Side-chain swaps in a nanobody against a PqqD family protein

The target was a PqqD family protein from Streptomyces, possibly a single domain of it.

Target sequence: MSGTQQNVHTSVPTRRLDARVRNVRGQMMVAGPTQAFELSETAAFIWKQIDGSNTVAQIGRLLASEYEVDEQTAVEDTAEVIAELAASSVITLA

Starting nanobody sequence: QVQLQESGGGLVQAGGSLRLSCTASGRTYRILAVGWFRQAPGKEREFVATVLWSTGSTDYADSVKGRFTISRDNAKNTVYLQMNSLKPEDTAVYYCAADKSVSGISPDDFKYWGQGTQVTVSS

Modelled complex:
Amino acid sequence: MSGTQQNVHTSVPTRRLDARVRNVRGQMMVAGPTQAFELSETAAFIWKQIDGSNTVAQIGRLLASEYEVDEQTAVEDTAEVIAELAASSVITLA
Amino acid sequence: QVQLQESGGGLVQAGGSLRLSCTASGRTYRILAVGWFRQAPGKEREFVATVLWSTGSTDYADSVKGRFTISRDNAKNTVYLQMNSLKPEDTAVYYCAADKSVSGISPDDFKYWGQGTQVTVSS
Repeated sequence: MSGTQQNVHTSVPTRRLDARVRNVRGQMMVAGPTQAFELSETAAFIWKQIDGSNTVAQIGRLLASEYEVDEQTAVEDTAEVIAELAASSVITLA
Repeated sequence: QVQLQESGGGLVQAGGSLRLSCTASGRTYRILAVGWFRQAPGKEREFVATVLWSTGSTDYADSVKGRFTISRDNAKNTVYLQMNSLKPEDTAVYYCAADKSVSGISPDDFKYWGQGTQVTVSS
């Protein structure tokens, strides 16, 4: 697991093959190795952009466009969500 | 960053009602859930209720089910806790808390906290 925050913007997240996604009553849930947890609306949007090709910065620019948030803020917020997902062992970073 | 401001606490007689408010500001688009916790003197902080920001789905501690109702007003970025049929054991400082983008119900899972509001229920 990469622990450096300064490198995360160029990192390419990938969903782990064993992570499972469900929608329960309109709420996206992701099952990690120990438990399932809910994703916020913006975390769900970010999750959908994780395809093994987009960098964190590229996903952030998509978030900025979707939610009309300035690009720097959106990239920083995306990096924080990615870190939360990595800590929950549902994605890996390259 | 998210700031949370509670209001609505006070002194009430047993059997009475209070409505607490928690107003969120800042980067609220990131919030998954808002919850209420409470802490009585000499006790650990305990979960009271949560509401999911996007869907409005709720959850409650067993000790308050049927008496407390959590709700939200998206237009005002505000969450309410309606407390009915109050008992002396409900006396505590009530904290509003918001988690980040991944859920959890323990205090350690919630990232942002208000300063708390005192609720005192006299017998």

The target's site combined an acidic helical face (D77, E80, E84), a hydrophobic patch (L63, Y67, V69), a strand running through F37, E38 and S40, and a loop bearing R25. The binder met it with its loops CDR1, CDR2 and CDR3. Numbering is sequential along each chain, not by an antibody scheme. Every structure and binding change here was computed, and none was checked by measurement.

The first mutant combined L52I in CDR2 with K100L and G104D in CDR3. L52 had rested against target Q27 and K100 against target E84, while G104 had no steady partner. Judged against the starting design, the swaps conferred greatly improved predicted binding, and all were kept. D104 hydrogen-bonded to target Q35, whereas I52 and L100 only grazed the target. The new bond may have helped, though no swap was tested alone.

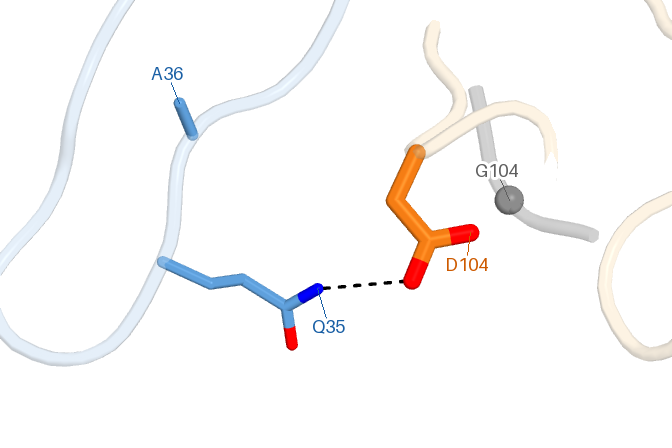
G104D beside target Q35 and A36, with the old side chain gray, the new one orange and target residues blue. Dashes in these pictures mark polar contacts in a single prediction; the discussion ignores those that don't recur across predictions.

Next came Y29I, T55I and L100F. In CDR1, Y29 had nestled against target L63, Y67 and V69, hydrogen-bonding to target D77 and, through backbone, T42. T55 and L100 had made only glancing contact. Adding these swaps was predicted to make binding much weaker. No reliable pose emerged, plausibly because isoleucine lacks tyrosine's reach and hydroxyl.

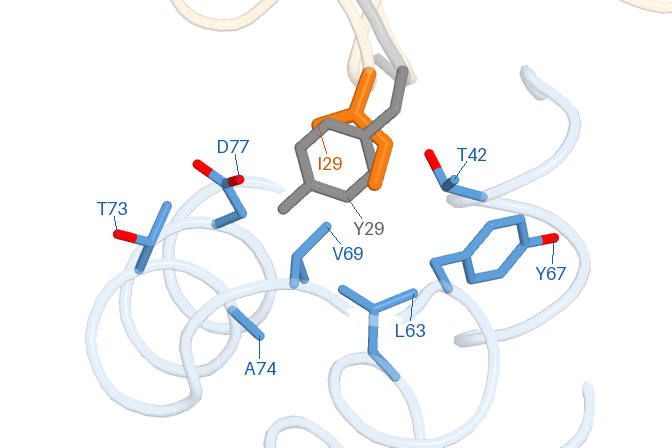
Y29I among target T42, L63, Y67, V69 and D77.

Y29E replaced the same tyrosine, alongside S101D in CDR3, where serine had shared a backbone hydrogen bond with target S40. After these swaps, predicted affinity was far lower. The binder could not be placed with confidence, but a carboxylate would probably suit neither the hydrophobic patch nor target D77.

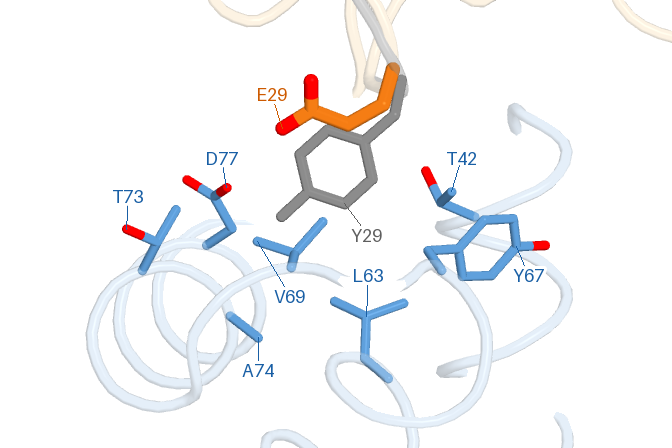
Y29E laid onto the earlier design's pose, near target L63, Y67 and D77.

Another mutant carried S57R, D99G and D104G. In CDR2, S57 had brushed target R25. D99 had no steady contact, and D104 had bonded to target Q35. With these applied, binding was presumably much reduced. R57 formed a salt bridge with target E38 but sat against the like charge of R25, and the Q35 bond vanished. Repulsion or a floppier, glycine-rich CDR3 could have been responsible.

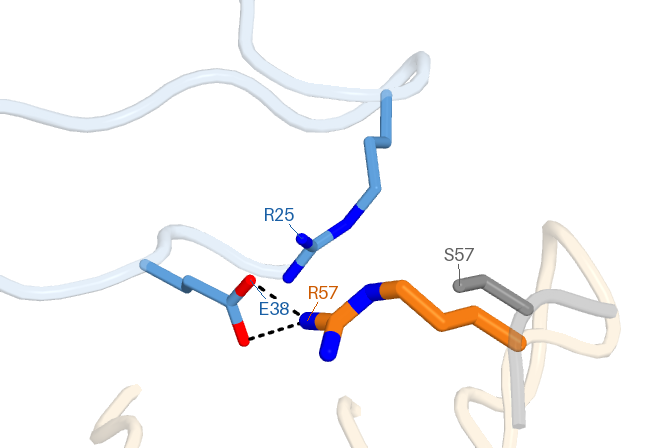
S57R with target R25 and E38.

Y29S, R30I and T55I followed. Y29 had covered the hydrophobic patch, R30 had formed salt bridges with target D77, E80 and E84, and T55 had skimmed the target's R25 loop. The takeaway was that modelled binding deteriorated sharply. The pose was uncertain, perhaps because CDR1 had lost both its aromatic ring and a well-paired charge.

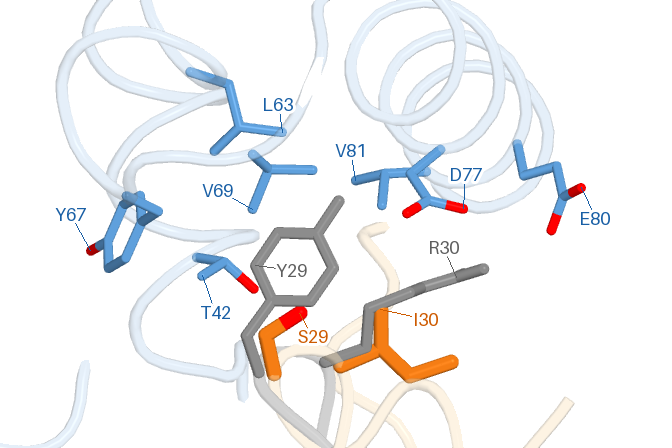
Y29S and R30I laid onto the earlier design's pose, near target Y67, D77 and E80.

R30K and L32H altered that arginine and a CDR1 leucine lying against target E38 and S40. The thing to know about this pair was that it greatly weakened the predicted interaction. K30 still paired with target D77 and E80 but not E84, H32 hydrogen-bonded to target E38, and several CDR3 contacts disappeared. Lysine may not have matched arginine's broad charged tip, or histidine may have unsettled the neighboring loop.

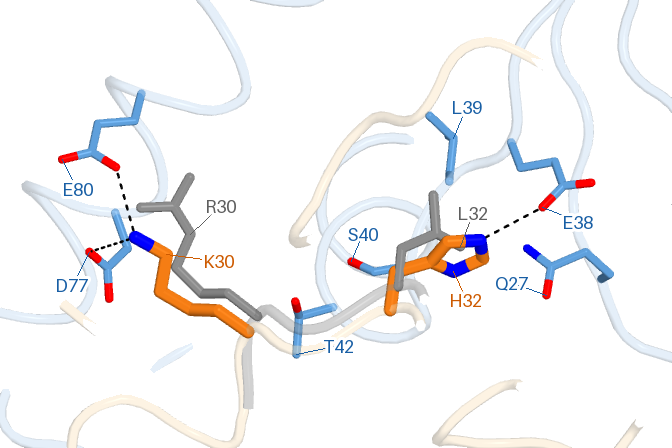
R30K and L32H near target E38, S40, D77 and E80.

R30F came with V102Y and I105N in CDR3. R30 had engaged the acidic face, V102 had tucked against target F37, L39, E84 and L85, and I105 had touched target E38. Judged against the best design so far, the swaps conferred greatly diminished predicted binding. No dependable pose was found. Lost salt bridges and crowding by tyrosine were both possible causes.

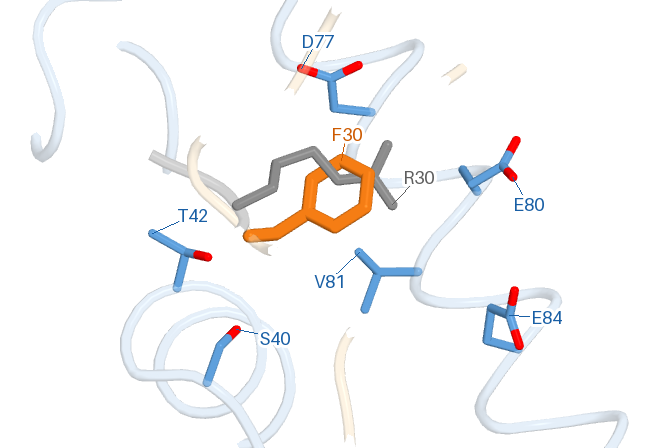
R30F facing target D77, E80 and E84.

I52E, S54N and S57W changed CDR2 residues that had only brushed the target around R25, Q27, E38 and E41. Adding them was expected to make binding little different, so they were not kept. E52 gained a salt bridge to target R25 but lay near the like-charged E38, while N54 met target E41 and W57 leaned on R25. Gains and costs may have cancelled.

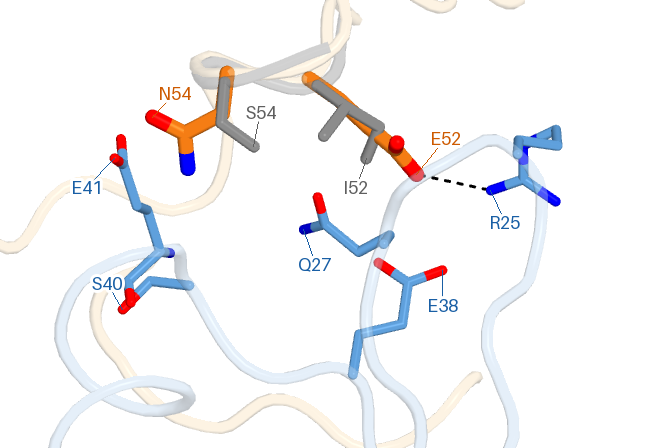
I52E and S54N near target R25, Q27, E38 and E41.

In CDR1, I31L and L32F replaced an isoleucine grazing target S40 and the leucine against target E38 and S40. After these swaps, computed affinity was far lower. F32 also reached target L39, but D104 lost target Q35 and I105 lost target E38. The bulkier ring may have displaced CDR3.

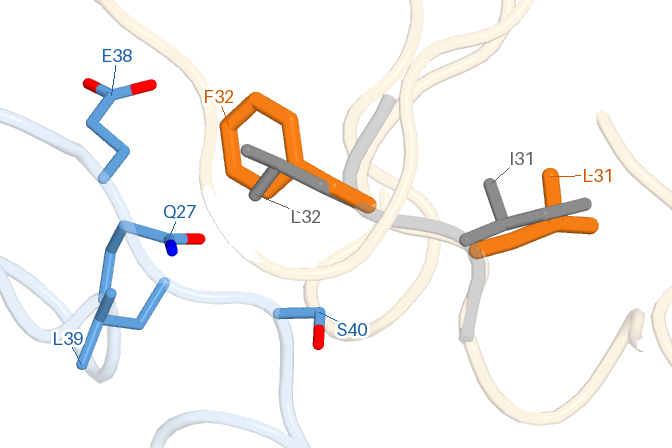
I31L and L32F beside target E38, L39 and S40.

I31L was then paired with S57E, whose serine had lightly touched target R25. With these applied, binding was presumably enhanced, and this became the best design so far. E57 formed a salt bridge with target R25, L31 still only grazed target S40, and D104's bond to target Q35 lapsed. Charge pairing seemed the likeliest benefit, and L31's tolerance here cast suspicion on F32 in the previous mutant.

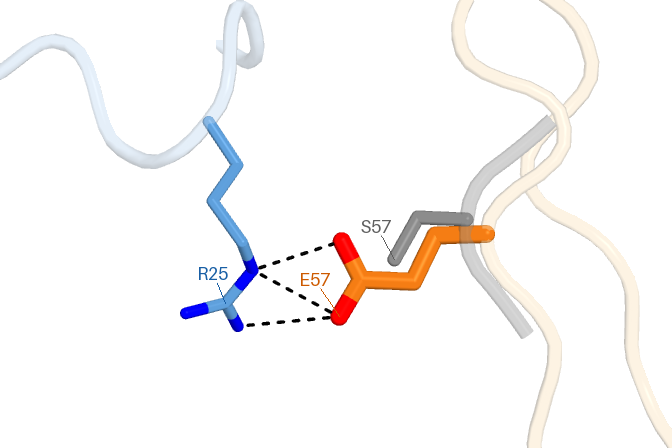
S57E beside target R25.

The next mutant carried L31I, E57R and D104G. L31 had scarcely met the target, E57 had paired with target R25, and D104 had skimmed target Q35, A36 and F37. Here the takeaway was a steep deterioration in predicted binding. R57 bridged to target E38 instead, and G104 made little contact. Losing the R25 pairing probably hurt, though the glycine may have too.

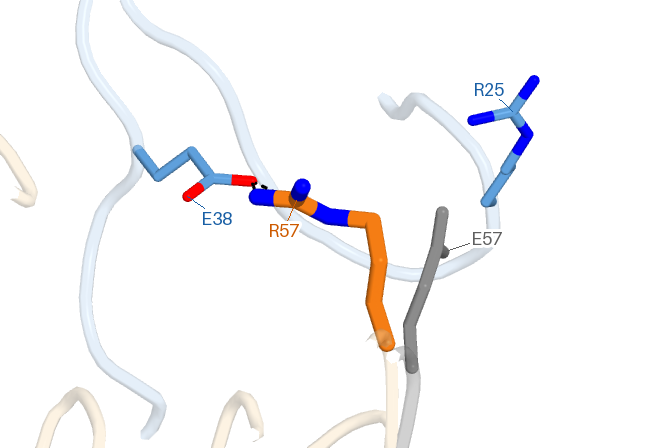
E57R with target R25 and E38.

R30Y and D104E replaced the arginine bridging target D77 and E80 and the aspartate skimming the target's strand. The thing to know was that they severely weakened the modelled interaction. No trustworthy pose resulted, but tyrosine could not have supplied the positive charge that acidic face appeared to favor.

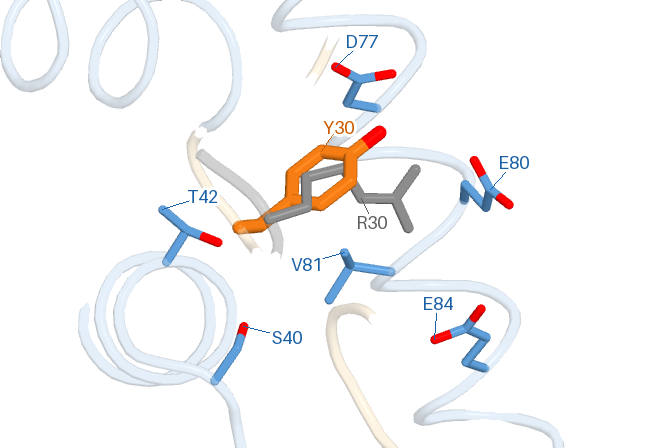
R30Y facing target D77, E80 and E84.

L31I returned, with S103R and P107T in CDR3. L31 had grazed target S40, S103 had shared a backbone hydrogen bond with target E38, and P107 had no steady contact. Judged against the best design so far, these swaps conferred improved predicted binding and were carried forward. R103 kept the backbone bond and added a salt bridge to target E38. That was the likeliest gain, since I31 and T107 made no new contacts, though it was not isolated.

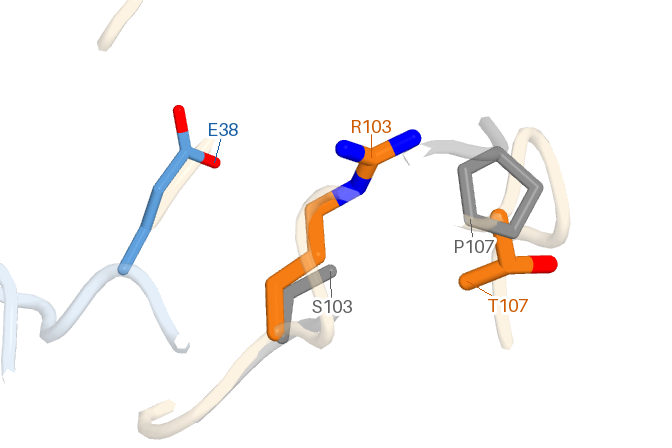
S103R and P107T, with target E38.

Y29R, S101H and V102M altered the tyrosine on the hydrophobic patch, the serine bonded to target S40, and the valine against target F37, E84 and L85. Adding them was predicted to make binding much weaker. The pose was unreliable, and any of these longer or bulkier side chains might have fitted poorly.

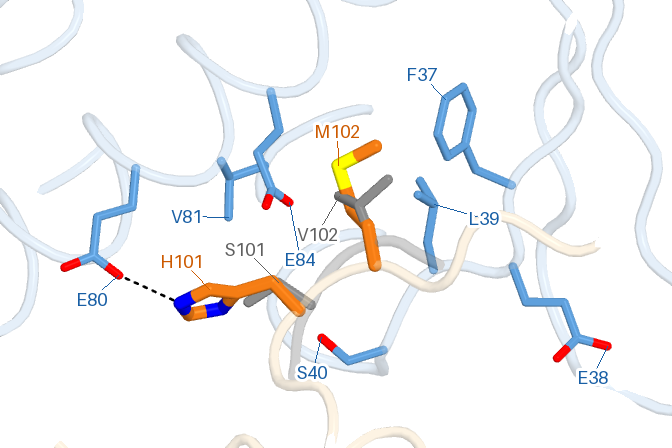
S101H and V102M near target F37, S40 and E84.

E57R, R103S and D104G replaced residues paired with target R25, E38 and, once again, Q35, respectively. After these swaps, predicted affinity was far lower. R57 bridged to target E38 and S103 rested on target F37, but the original pairings were gone, and the new contacts apparently could not compensate.

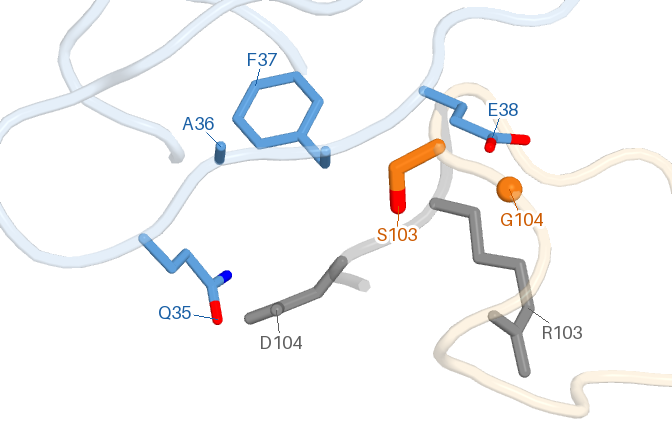
R103S and D104G along target Q35, A36, F37 and E38.

Another mutant combined Y29F, I52R and E57R. Y29 had hydrogen-bonded to target D77 from the hydrophobic patch, I52 had lain against target Q27, and E57 had paired with target R25. With these applied, binding was presumably much reduced. F29 lost the tyrosine's hydrogen bonds and its contact with target Y67 and V69. R52 took over the salt bridge to target E38 from R103, and R57 pressed against target R25. The missing hydroxyl and the charge clash could both have contributed.

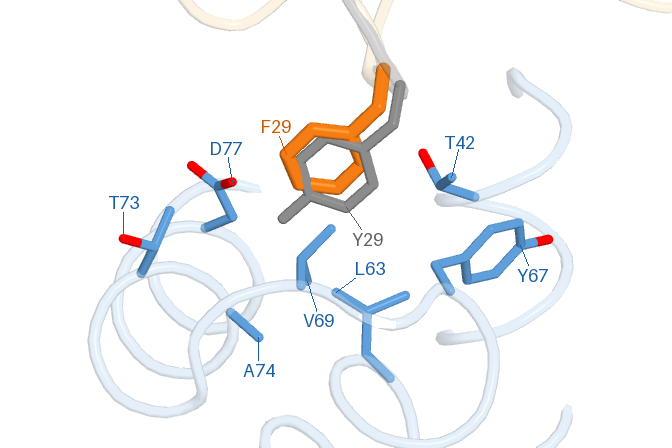
Y29F among target T42, L63, Y67, V69 and D77.

The best design overall carried L52I, S57E, K100L, S103R, G104D and P107T. It was predicted to bind far better than the start, with a confidently modelled interface.

Final sequence: QVQLQESGGGLVQAGGSLRLSCTASGRTYRILAVGWFRQAPGKEREFVATVIWSTGETDYADSVKGRFTISRDNAKNTVYLQMNSLKPEDTAVYYCAADLSVRDISTDDFKYWGQGTQVTVSS

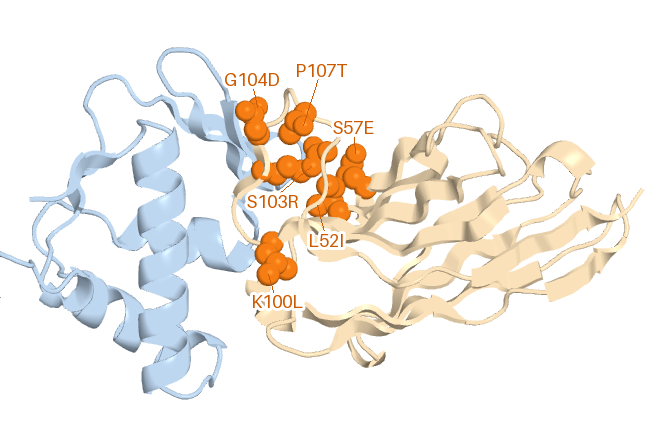
The final complex, with the target pale blue, the binder pale orange and side chains that differ from the start as orange spheres.

Because swaps came in groups, the lessons for single positions remain inferences. The predictions favored tyrosine at binder position 29, covering the hydrophobic patch and bonding to target D77, and arginine at 30 against the acidic face. Every mutant replacing either fared much worse. They also favored glutamate at 57 opposite target R25, arginine at 103 opposite target E38, and aspartate at 104 near target Q35. Along the target's strand, they favored keeping the binder's aliphatic L32, V102 and I105 and its small S101. The choices to avoid appeared to be rings at 32, arginine at 57 and glycine at 104, even in mutants that gained new contacts.